Interviewer: This site on the sulfurtransferase TusE from Yersinia pestis mixes aromatic rings and a methionine with charged and polar side chains, mostly on helices. How does a nanobody cover the oily parts while accommodating groups that prefer water?

The target sequence is: MLEFEGRIIDTDAQGYLKNSTDWSEALAPVLAEQEGITLTEPHWEVVRFVRAFYQEFNTSPAIRMLVKAMAQKYGEEKGNSRYLYRLFPKGPAKQATKIAGLPKPVKCI

The starting nanobody is: EVQLVESGGGLVQPGGSLRLSCAASGFTSLFFSYIGWVRRAPGKGEELVARLVPILGKTYYADSVKGRFTISADISKNTAYLQMNSLRVEDTAVYYCARRRGRILGGPTEEIWGQGTLVTVSS

Computed backbone of the complex, before any changes:
């Protein structure tokens, strides 16, 4: 759980929101701070992309999906593991999804 | 500009099998696309035969082909397939591969089509 604007936001033990409707752009920096990240425009680009990904496909992207999708949309300069790990050092798929207020990424079968 | 090239059509007897291929060229992976096979028979309109959403693993089949046809994709080769088994005379048509870009990728979302490959099922 975390406190935000005088409200209690329900999170799991790993920091994922339990209710995706609690998410707002005002909450995202607070979630990022818990991950040790100060959001910059490059971070926001990824966070917003992950949210759009979920809205279209109804699933949070795993790392291989995220890399491929980012490469397809923004080119290989931004669609590679080195770039994404620089922005999200503890795991781009996990951290971006958590900051985006989305369910934990499902492993690919 | 993305191109779709179908192949694998031909003449086959009833009960036979064919495998159609749809090779996609360009920068867009089929993984983030909605892929379909559409057929046109003489005197008939278009029929969506099968659809695949690779990222979701979801498929659709027309009732007329369910259990006989299988849509699949090999993402590493950027190629989609339609395996057609137990073919019938009424399956005779020109088969088109159709692809729509996922909206998350931006850009045009209109469906693009290949040139078609003829399948003739005849004794």
């Amino acid at each position: 759980m975390l406190e935000f604007e005088g409200r209690i936001i329900d999170t799991d033990a790993q920091g994922y929101l339990k209710n995706s409707t609690d998410w707002s752009e005002a909450l995202a920096p607070v979630l990022a701070e818990q991950e040790g990240i100060t959001l910059t425009e490059p971070h926001w680009e990824v966070v917003r992309f992950v949210r759009a990904f979920y809205q279209e496909f109804n699933t949070s992207p795993a790392i291989r999906m995220l890399v491929k999708a980012m490469a397809q949309k923004y080119g290989e300069e931004k669609g590679n593991s080195r770039y994404l790990y620089r922005l999200f050092p503890k795991g781009p798929a996990k951290q971006a999804t958590k900051i985006a207020g989305l369910p934990k990424p499902v492993k690919c079968i | 500009e993305v191109q779709l090239v179908e192949s694998g059509g031909g003449l086959v007897q009833p009960g036979g099998s064919l495998r159609l291929s749809c090779a996609a060229s360009g920068f867009t992976s089929l993984f983030f696309s909605y892929i379909g096979w559409v057929r046109r028979a003489p005197g008939k309109g278009e029929e969506l035969v099968a659809r695949l959403v690779p990222i979701l693993g979801k498929t659709y089949y027309a009732d007329s082909v369910k259990g006989r046809f299988t849509i699949s994709a090999d993402i590493s080769k950027n190629t989609a397939y339609l395996q057609m088994n137990s073919l019938r005379v009424e399956d005779t048509a020109v088969y088109y591969c159709a692809r729509r870009r996922g909206r998350i990728l931006g850009g045009p979302t209109e469906e693009i089509w290949g040139q078609g490959t003829l399948v003739t099922v005849s004794s």

Designer: We can examine that change by change, numbering each chain sequentially rather than by an antibody scheme. Every structure and effect on binding here comes from computation, not experiment.

At the start, the binder's CDR1 places F32 against target K68 and A69, while Y34 hydrogen-bonds to target E56. In CDR2, I55 meets target F53, F57 and M65, and L56 meets F57. In CDR3, I104 lies against target F49, A52, F53 and F57, and L105 against target Q72. The backbones of binder R103 and I104 hydrogen-bond to target E56, the latter also to K73.

Interviewer: What does G102L in CDR3 do?

Designer: It is expected to enhance affinity greatly, and becomes the current lead. Glycine only grazes target E56, whereas leucine rests on target F57, plausibly shielding the ring from water. Binder L56 also gains target F53 and M65, although I55 gives up F53 and F57.

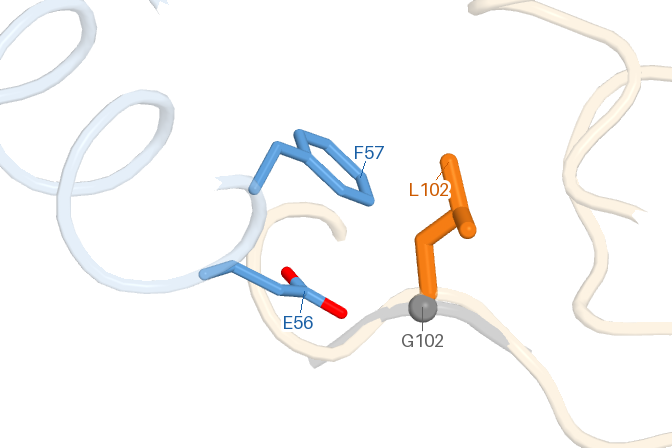
G102L beside target E56 and F57, with the old side chain gray, the new one orange and target residues blue. Each close-up shows one of several predicted models, with close polar atoms joined by dashes; the text follows the consensus of the predictions, so the two can differ.

Interviewer: With L102 carried forward, what about L56Y in CDR2?

Designer: Affinity is expected to fall, so leucine stays. It touches target F53, F57 and M65, while tyrosine keeps only F57 and adds T59. Trading two hydrophobic partners for a more polar one probably fits this patch less well.

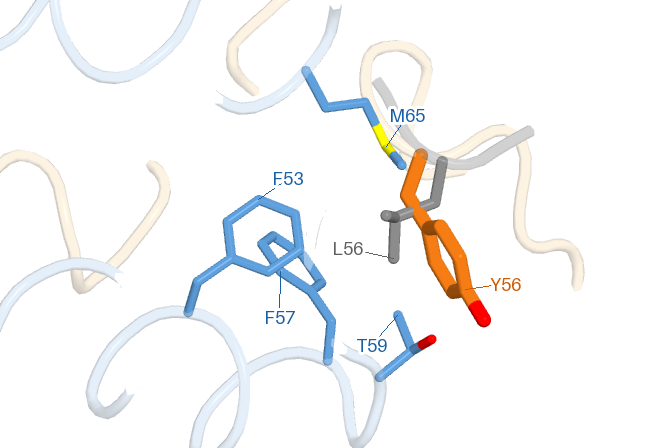
L56Y with target F53, F57, T59 and M65.

Interviewer: And R103H in CDR3?

Designer: That is expected to reduce affinity, and is not kept. Histidine preserves both the backbone hydrogen bond and the packing with target E56, so its own contacts don't explain the result. Elsewhere, binder F32 leaves target K68 and binder I104 loses its packing against E56, which may contribute.

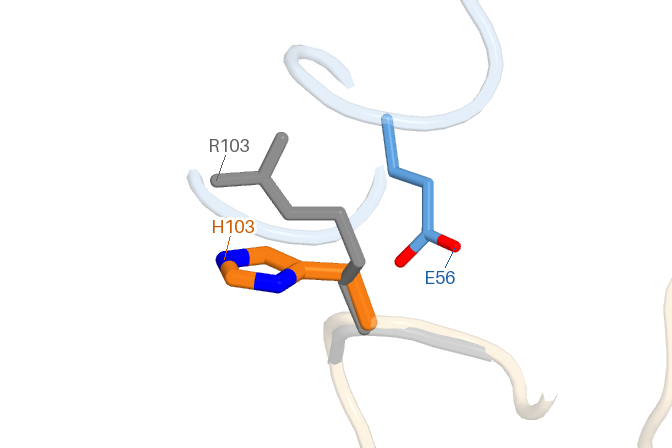
R103H next to target E56.

Interviewer: How does F31Q in CDR1 fare?

Designer: Lower affinity is expected, and the lead stands. In the current lead, binder F31 lies against target K68, which glutamine hardly reaches. Lysine has a long hydrocarbon stem beneath its charge, and a ring probably covers that better than an amide does.

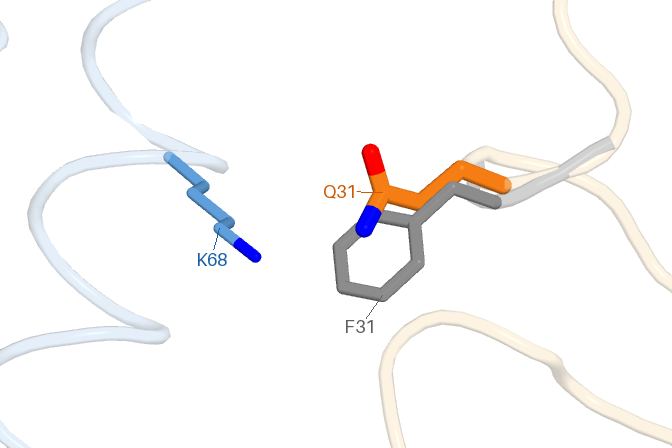
F31Q next to target K68.

Interviewer: What happens with I55V in CDR2?

Designer: It is expected to reduce affinity sharply, and is dropped. Isoleucine contacts target M65, but with valine the model finds no reliable placement for the binder. A side chain one carbon shorter may fall short of the methionine, though there are no dependable contacts to confirm that.

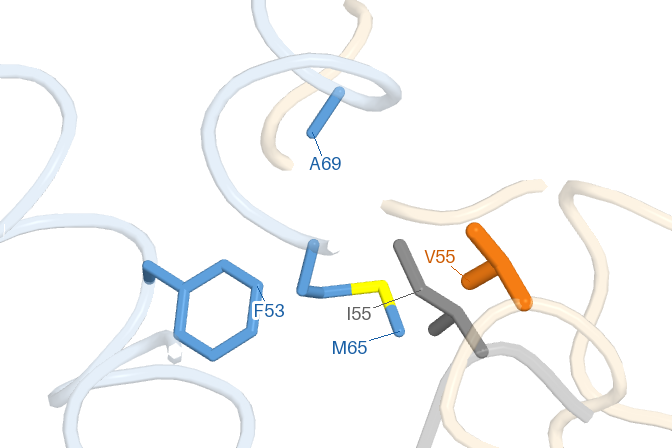
I55V with target F53, M65 and A69.

Interviewer: What about L105G in CDR3?

Designer: A large reduction in affinity is expected, so L105 remains. Leucine lies along target Q72 and K73, and with glycine the binding arrangement becomes uncertain. Removing the side chain takes away that surface and may also loosen the loop.

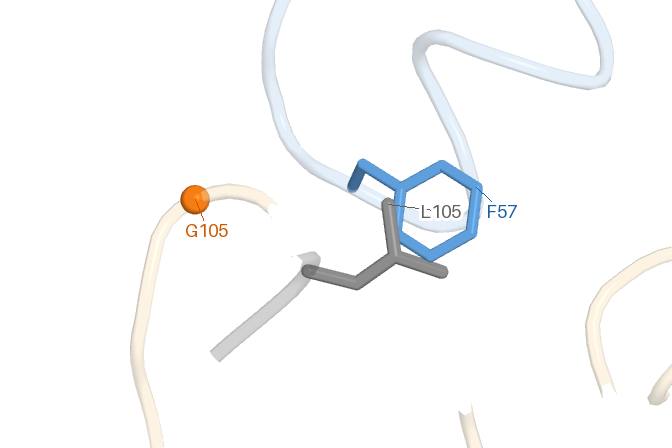
L105G with target F57, the old binder laid onto the new pose.

Interviewer: Back in CDR2, what does L56N do?

Designer: It is expected to reduce affinity greatly, and is set aside. Where leucine covers target F53, F57 and M65, asparagine only brushes F57 and T59. Binder R103 and I104 also lose packing against target E56. Together with tyrosine, this suggests that the position favors a nonpolar side chain of about leucine's shape.

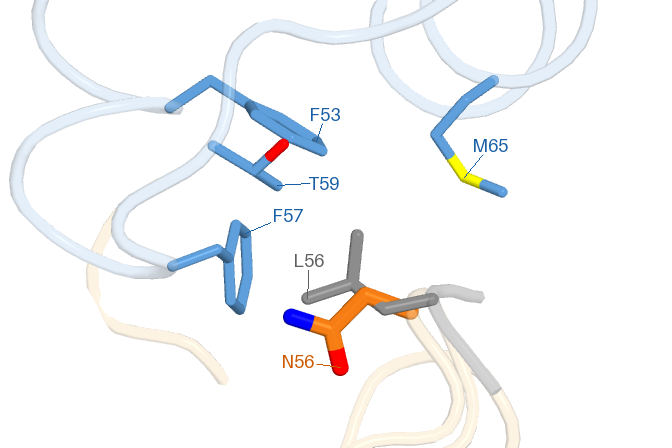
L56N with target F53, F57, T59 and M65.

Interviewer: And L102S in CDR3?

Designer: Expected affinity drops, so the lead keeps leucine. Serine gains a hydrogen bond to target E56 but gives up the contact with F57, and binder L56 loses target F53 and M65. The new bond competes with water and probably fails to repay the lost cover on F57.

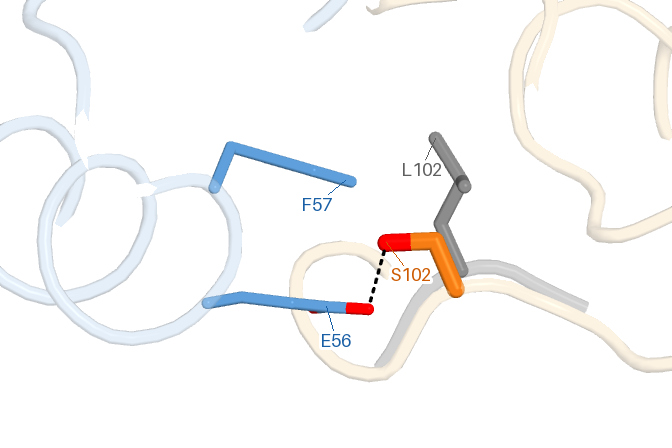
L102S beside target E56 and F57.

Interviewer: Suppose the design carries V53I/L102F, in CDR2 and CDR3?

Designer: Affinity is expected to stay about the same, and neither change is adopted. Binder residue 53 only skims target F57 either way, while phenylalanine at 102 rests on F57 as leucine does. The larger ring seems to add little, though the pair doesn't separate the two effects.

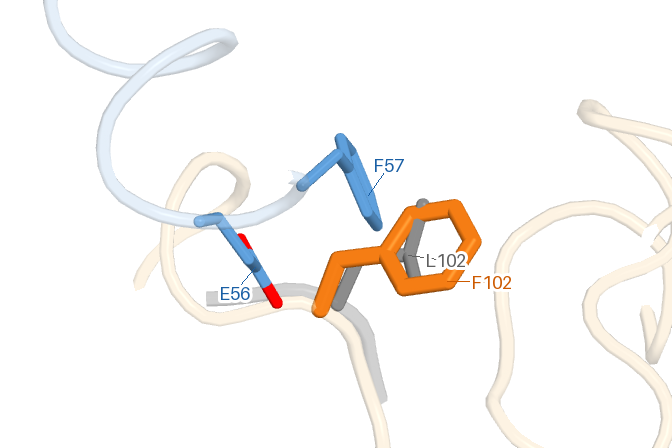
L102F beside target E56 and F57.

Interviewer: What comes of K58Y in CDR2?

Designer: No real change in affinity is expected, so the lead holds. Lysine sits at the fringe of target F57 and T59. Tyrosine reaches I109 at the target's C-terminus, while binder I104 loses packing against target E56. The gain and loss may cancel, or both may be minor.

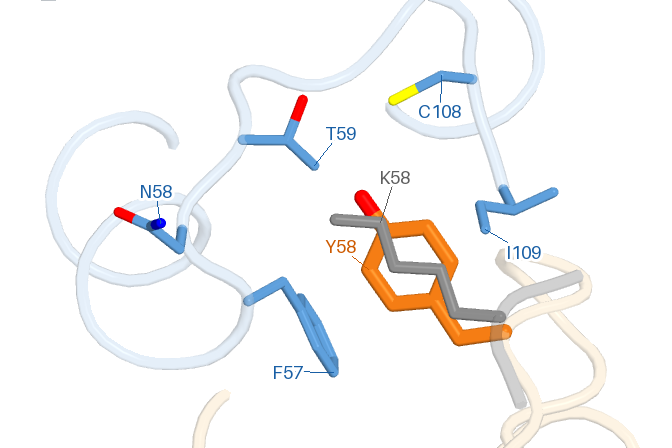
K58Y with target F57, N58, T59, C108 and I109.

Interviewer: How about Y34V in CDR1?

Designer: This change is expected to reduce affinity, and tyrosine stays. Y34 both hydrogen-bonds to target E56 and lies against it, whereas valine makes no consistent contact. Binder R100 gains a salt bridge to E56, and binder K58 a hydrogen bond to the target F57 backbone, but these apparently don't make up the loss.

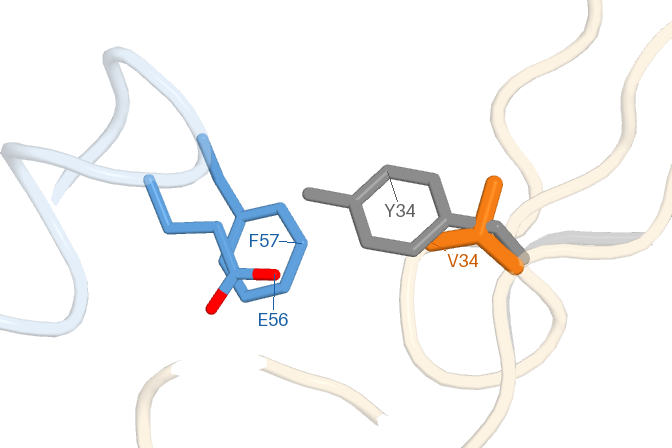
Y34V with target E56 and F57.

Interviewer: What does I55M/I104N do, across CDR2 and CDR3?

Designer: It is expected to reduce affinity severely, and is discarded. Methionine adds target F49, F53 and F57 to the M65 contact. Asparagine at 104 leaves target F49 and F53, loses the backbone bonds to E56 and K73, and hydrogen-bonds to target Q55 as the binder shifts. A polar group displaced from the aromatic patch is a plausible cause, but neither change is isolated.

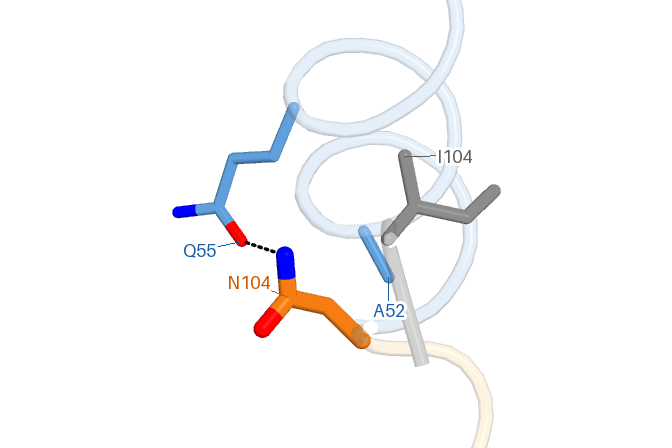
I104N with target A52 and Q55, the old binder laid onto the new pose.

Interviewer: And L102A in CDR3?

Designer: Expected affinity is essentially unchanged, and L102 stays. Even alanine's methyl group reaches target F57, so nonpolar contact there seems to matter more than size. Binder L56 loses target F53 and M65 just as it does with serine at 102, so those losses alone are unlikely to explain serine's result.

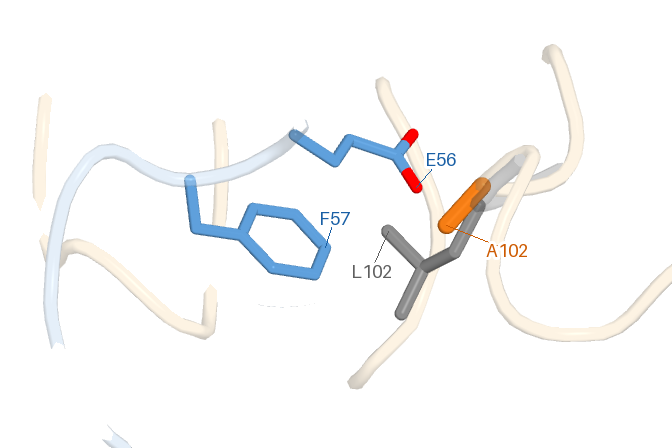
L102A beside target E56 and F57.

Interviewer: What about K58R in CDR2?

Designer: It is expected to enhance affinity, making G102L/K58R the current lead. Lysine hardly engages target F57 and T59, while arginine hydrogen-bonds to the F57 backbone. The charge is the same, so the gain probably comes from arginine's reach and its several donors, well suited to a backbone carbonyl.

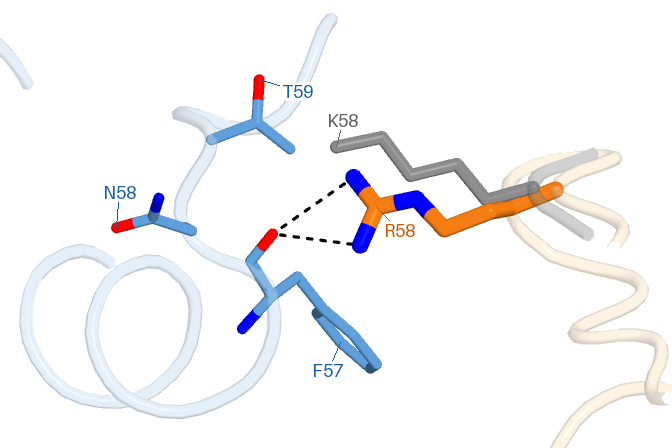
K58R with target F57, N58 and T59.

Interviewer: On that lead, how does I55L/I104L fare?

Designer: Enhanced affinity is expected, and both changes join the current lead. Binder residue 55 still touches target M65. L104 keeps target F49, A52 and F53 and adds F57, retaining the backbone bond to E56 but losing the one to K73. Leucine branches farther from the backbone than isoleucine, which may fit the aromatic patch better, but the credit belongs to the pair.

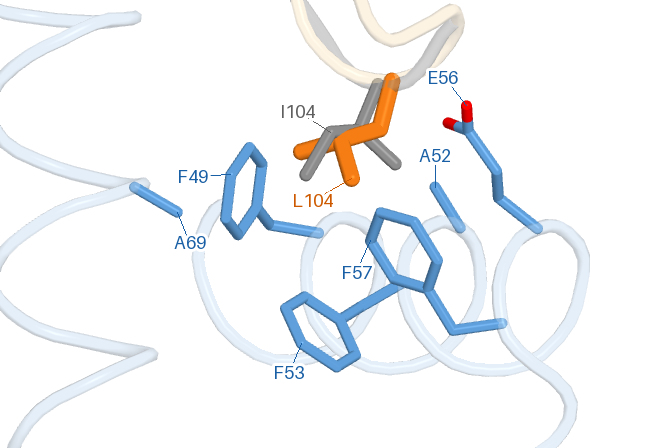
I104L with target F49, A52, F53, E56, F57 and A69.

Interviewer: What follows from L56R/L104G, in CDR2 and CDR3?

Designer: Affinity is expected to fall steeply, so both leucines remain. Between them they cover target F49, A52, F53, F57 and M65, and without them no trustworthy arrangement emerges. One change brings a charge to an oily surface and the other removes a side chain; either or both could be responsible.

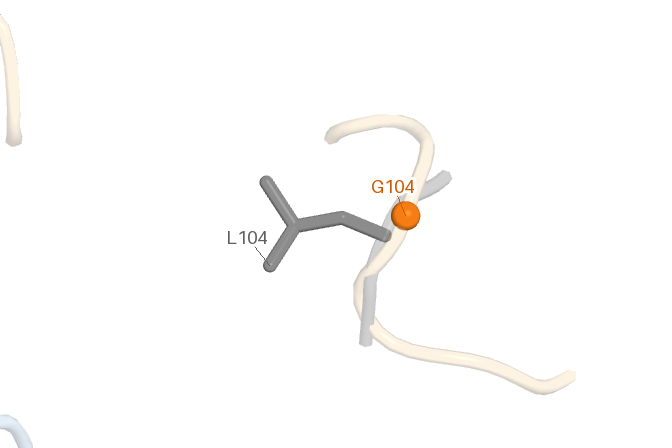
L104G, the old binder laid onto the new pose, with no target residue close enough to draw.

Interviewer: What does L102S do in the current lead?

Designer: Here it is expected to reduce affinity greatly, and is not kept. Serine again trades target F57 for a hydrogen bond to E56. This time binder L104 also loses F57, and binder L55 moves from target M65 to F57. That rearrangement may explain why the same change costs more in this background.

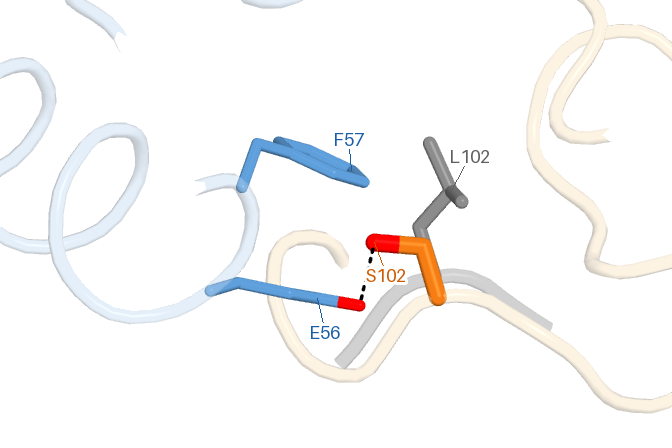
L102S with target E56 and F57.

Interviewer: And F32K in CDR1?

Designer: Much lower affinity is expected, so F32 stays. Its ring lies against target K68 and Q72, whereas lysine scarcely meets Q72. Binder F31 also leaves K68, and binder Y34 shifts its hydrogen bond to the backbone of target E56. Lost packing and a positive charge near target K68 are both plausible causes.

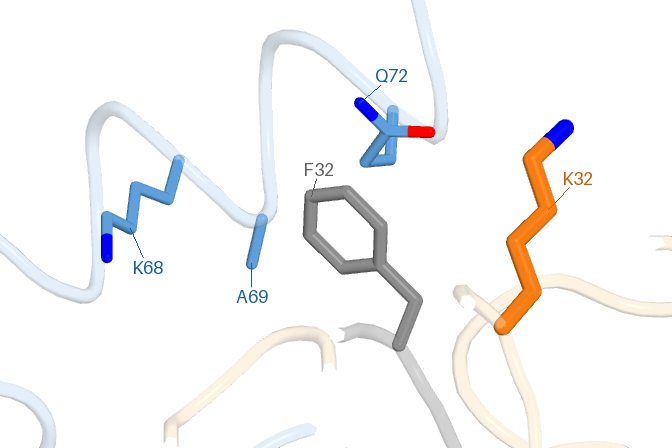
F32K with target K68, A69 and Q72.

Interviewer: How does L105G in CDR3 behave in this lead?

Designer: It is expected to reduce affinity heavily, and is rejected. The contacts with target Q72 and K73 vanish, glycine finds no lasting partner, and the binder sits differently. Since both backgrounds respond badly, L105 probably helps hold CDR3 in position.

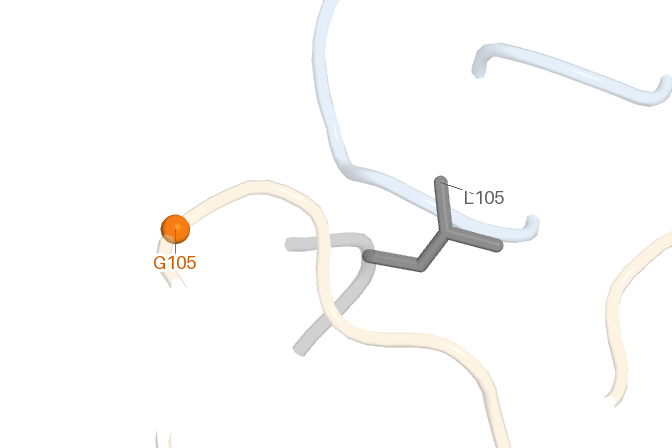
L105G, the old binder laid onto the new pose, with no target residue near enough to show.

Interviewer: Which design comes out best overall?

Designer: The one carrying I55L/K58R/G102L/I104L. It is expected to have much higher affinity than the starting nanobody, and its interface is modelled with confidence.

Its sequence is: EVQLVESGGGLVQPGGSLRLSCAASGFTSLFFSYIGWVRRAPGKGEELVARLVPLLGRTYYADSVKGRFTISADISKNTAYLQMNSLRVEDTAVYYCARRRLRLLGGPTEEIWGQGTLVTVSS

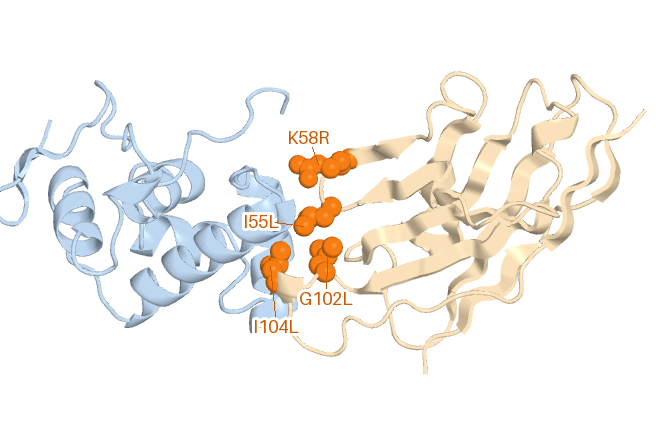
The whole final complex, with the target pale blue, the binder pale orange and the side chains that differ from the start as orange spheres.

Interviewer: So what does this target want from a binder?

Designer: The predictions favor nonpolar cover over target F49, A52, F53, F57 and M65, supplied by leucines at binder positions 55, 56 and 104. Binder position 102 wants a nonpolar contact with target F57, and alanine serves about as well as leucine in the background where they are compared. Alongside that patch, the binder's aromatic F31 and F32 and aliphatic L105 lie against target K68, Q72 and K73.

The favored polar contacts are specific: binder Y34 and the backbone at 103 and 104 hydrogen-bond to target E56, while binder R58 reaches the target F57 backbone. Arginine is also preferred to histidine at binder 103, for unclear reasons.

The predictions argue against putting polar or charged groups in place of the binder's hydrophobic contacts, using tyrosine at 56, or shortening the side chains at 34, 55 and 105. An added hydrogen bond is expected to enhance affinity when the existing packing survives, but not when it comes at the cost of covering the target's aromatic rings.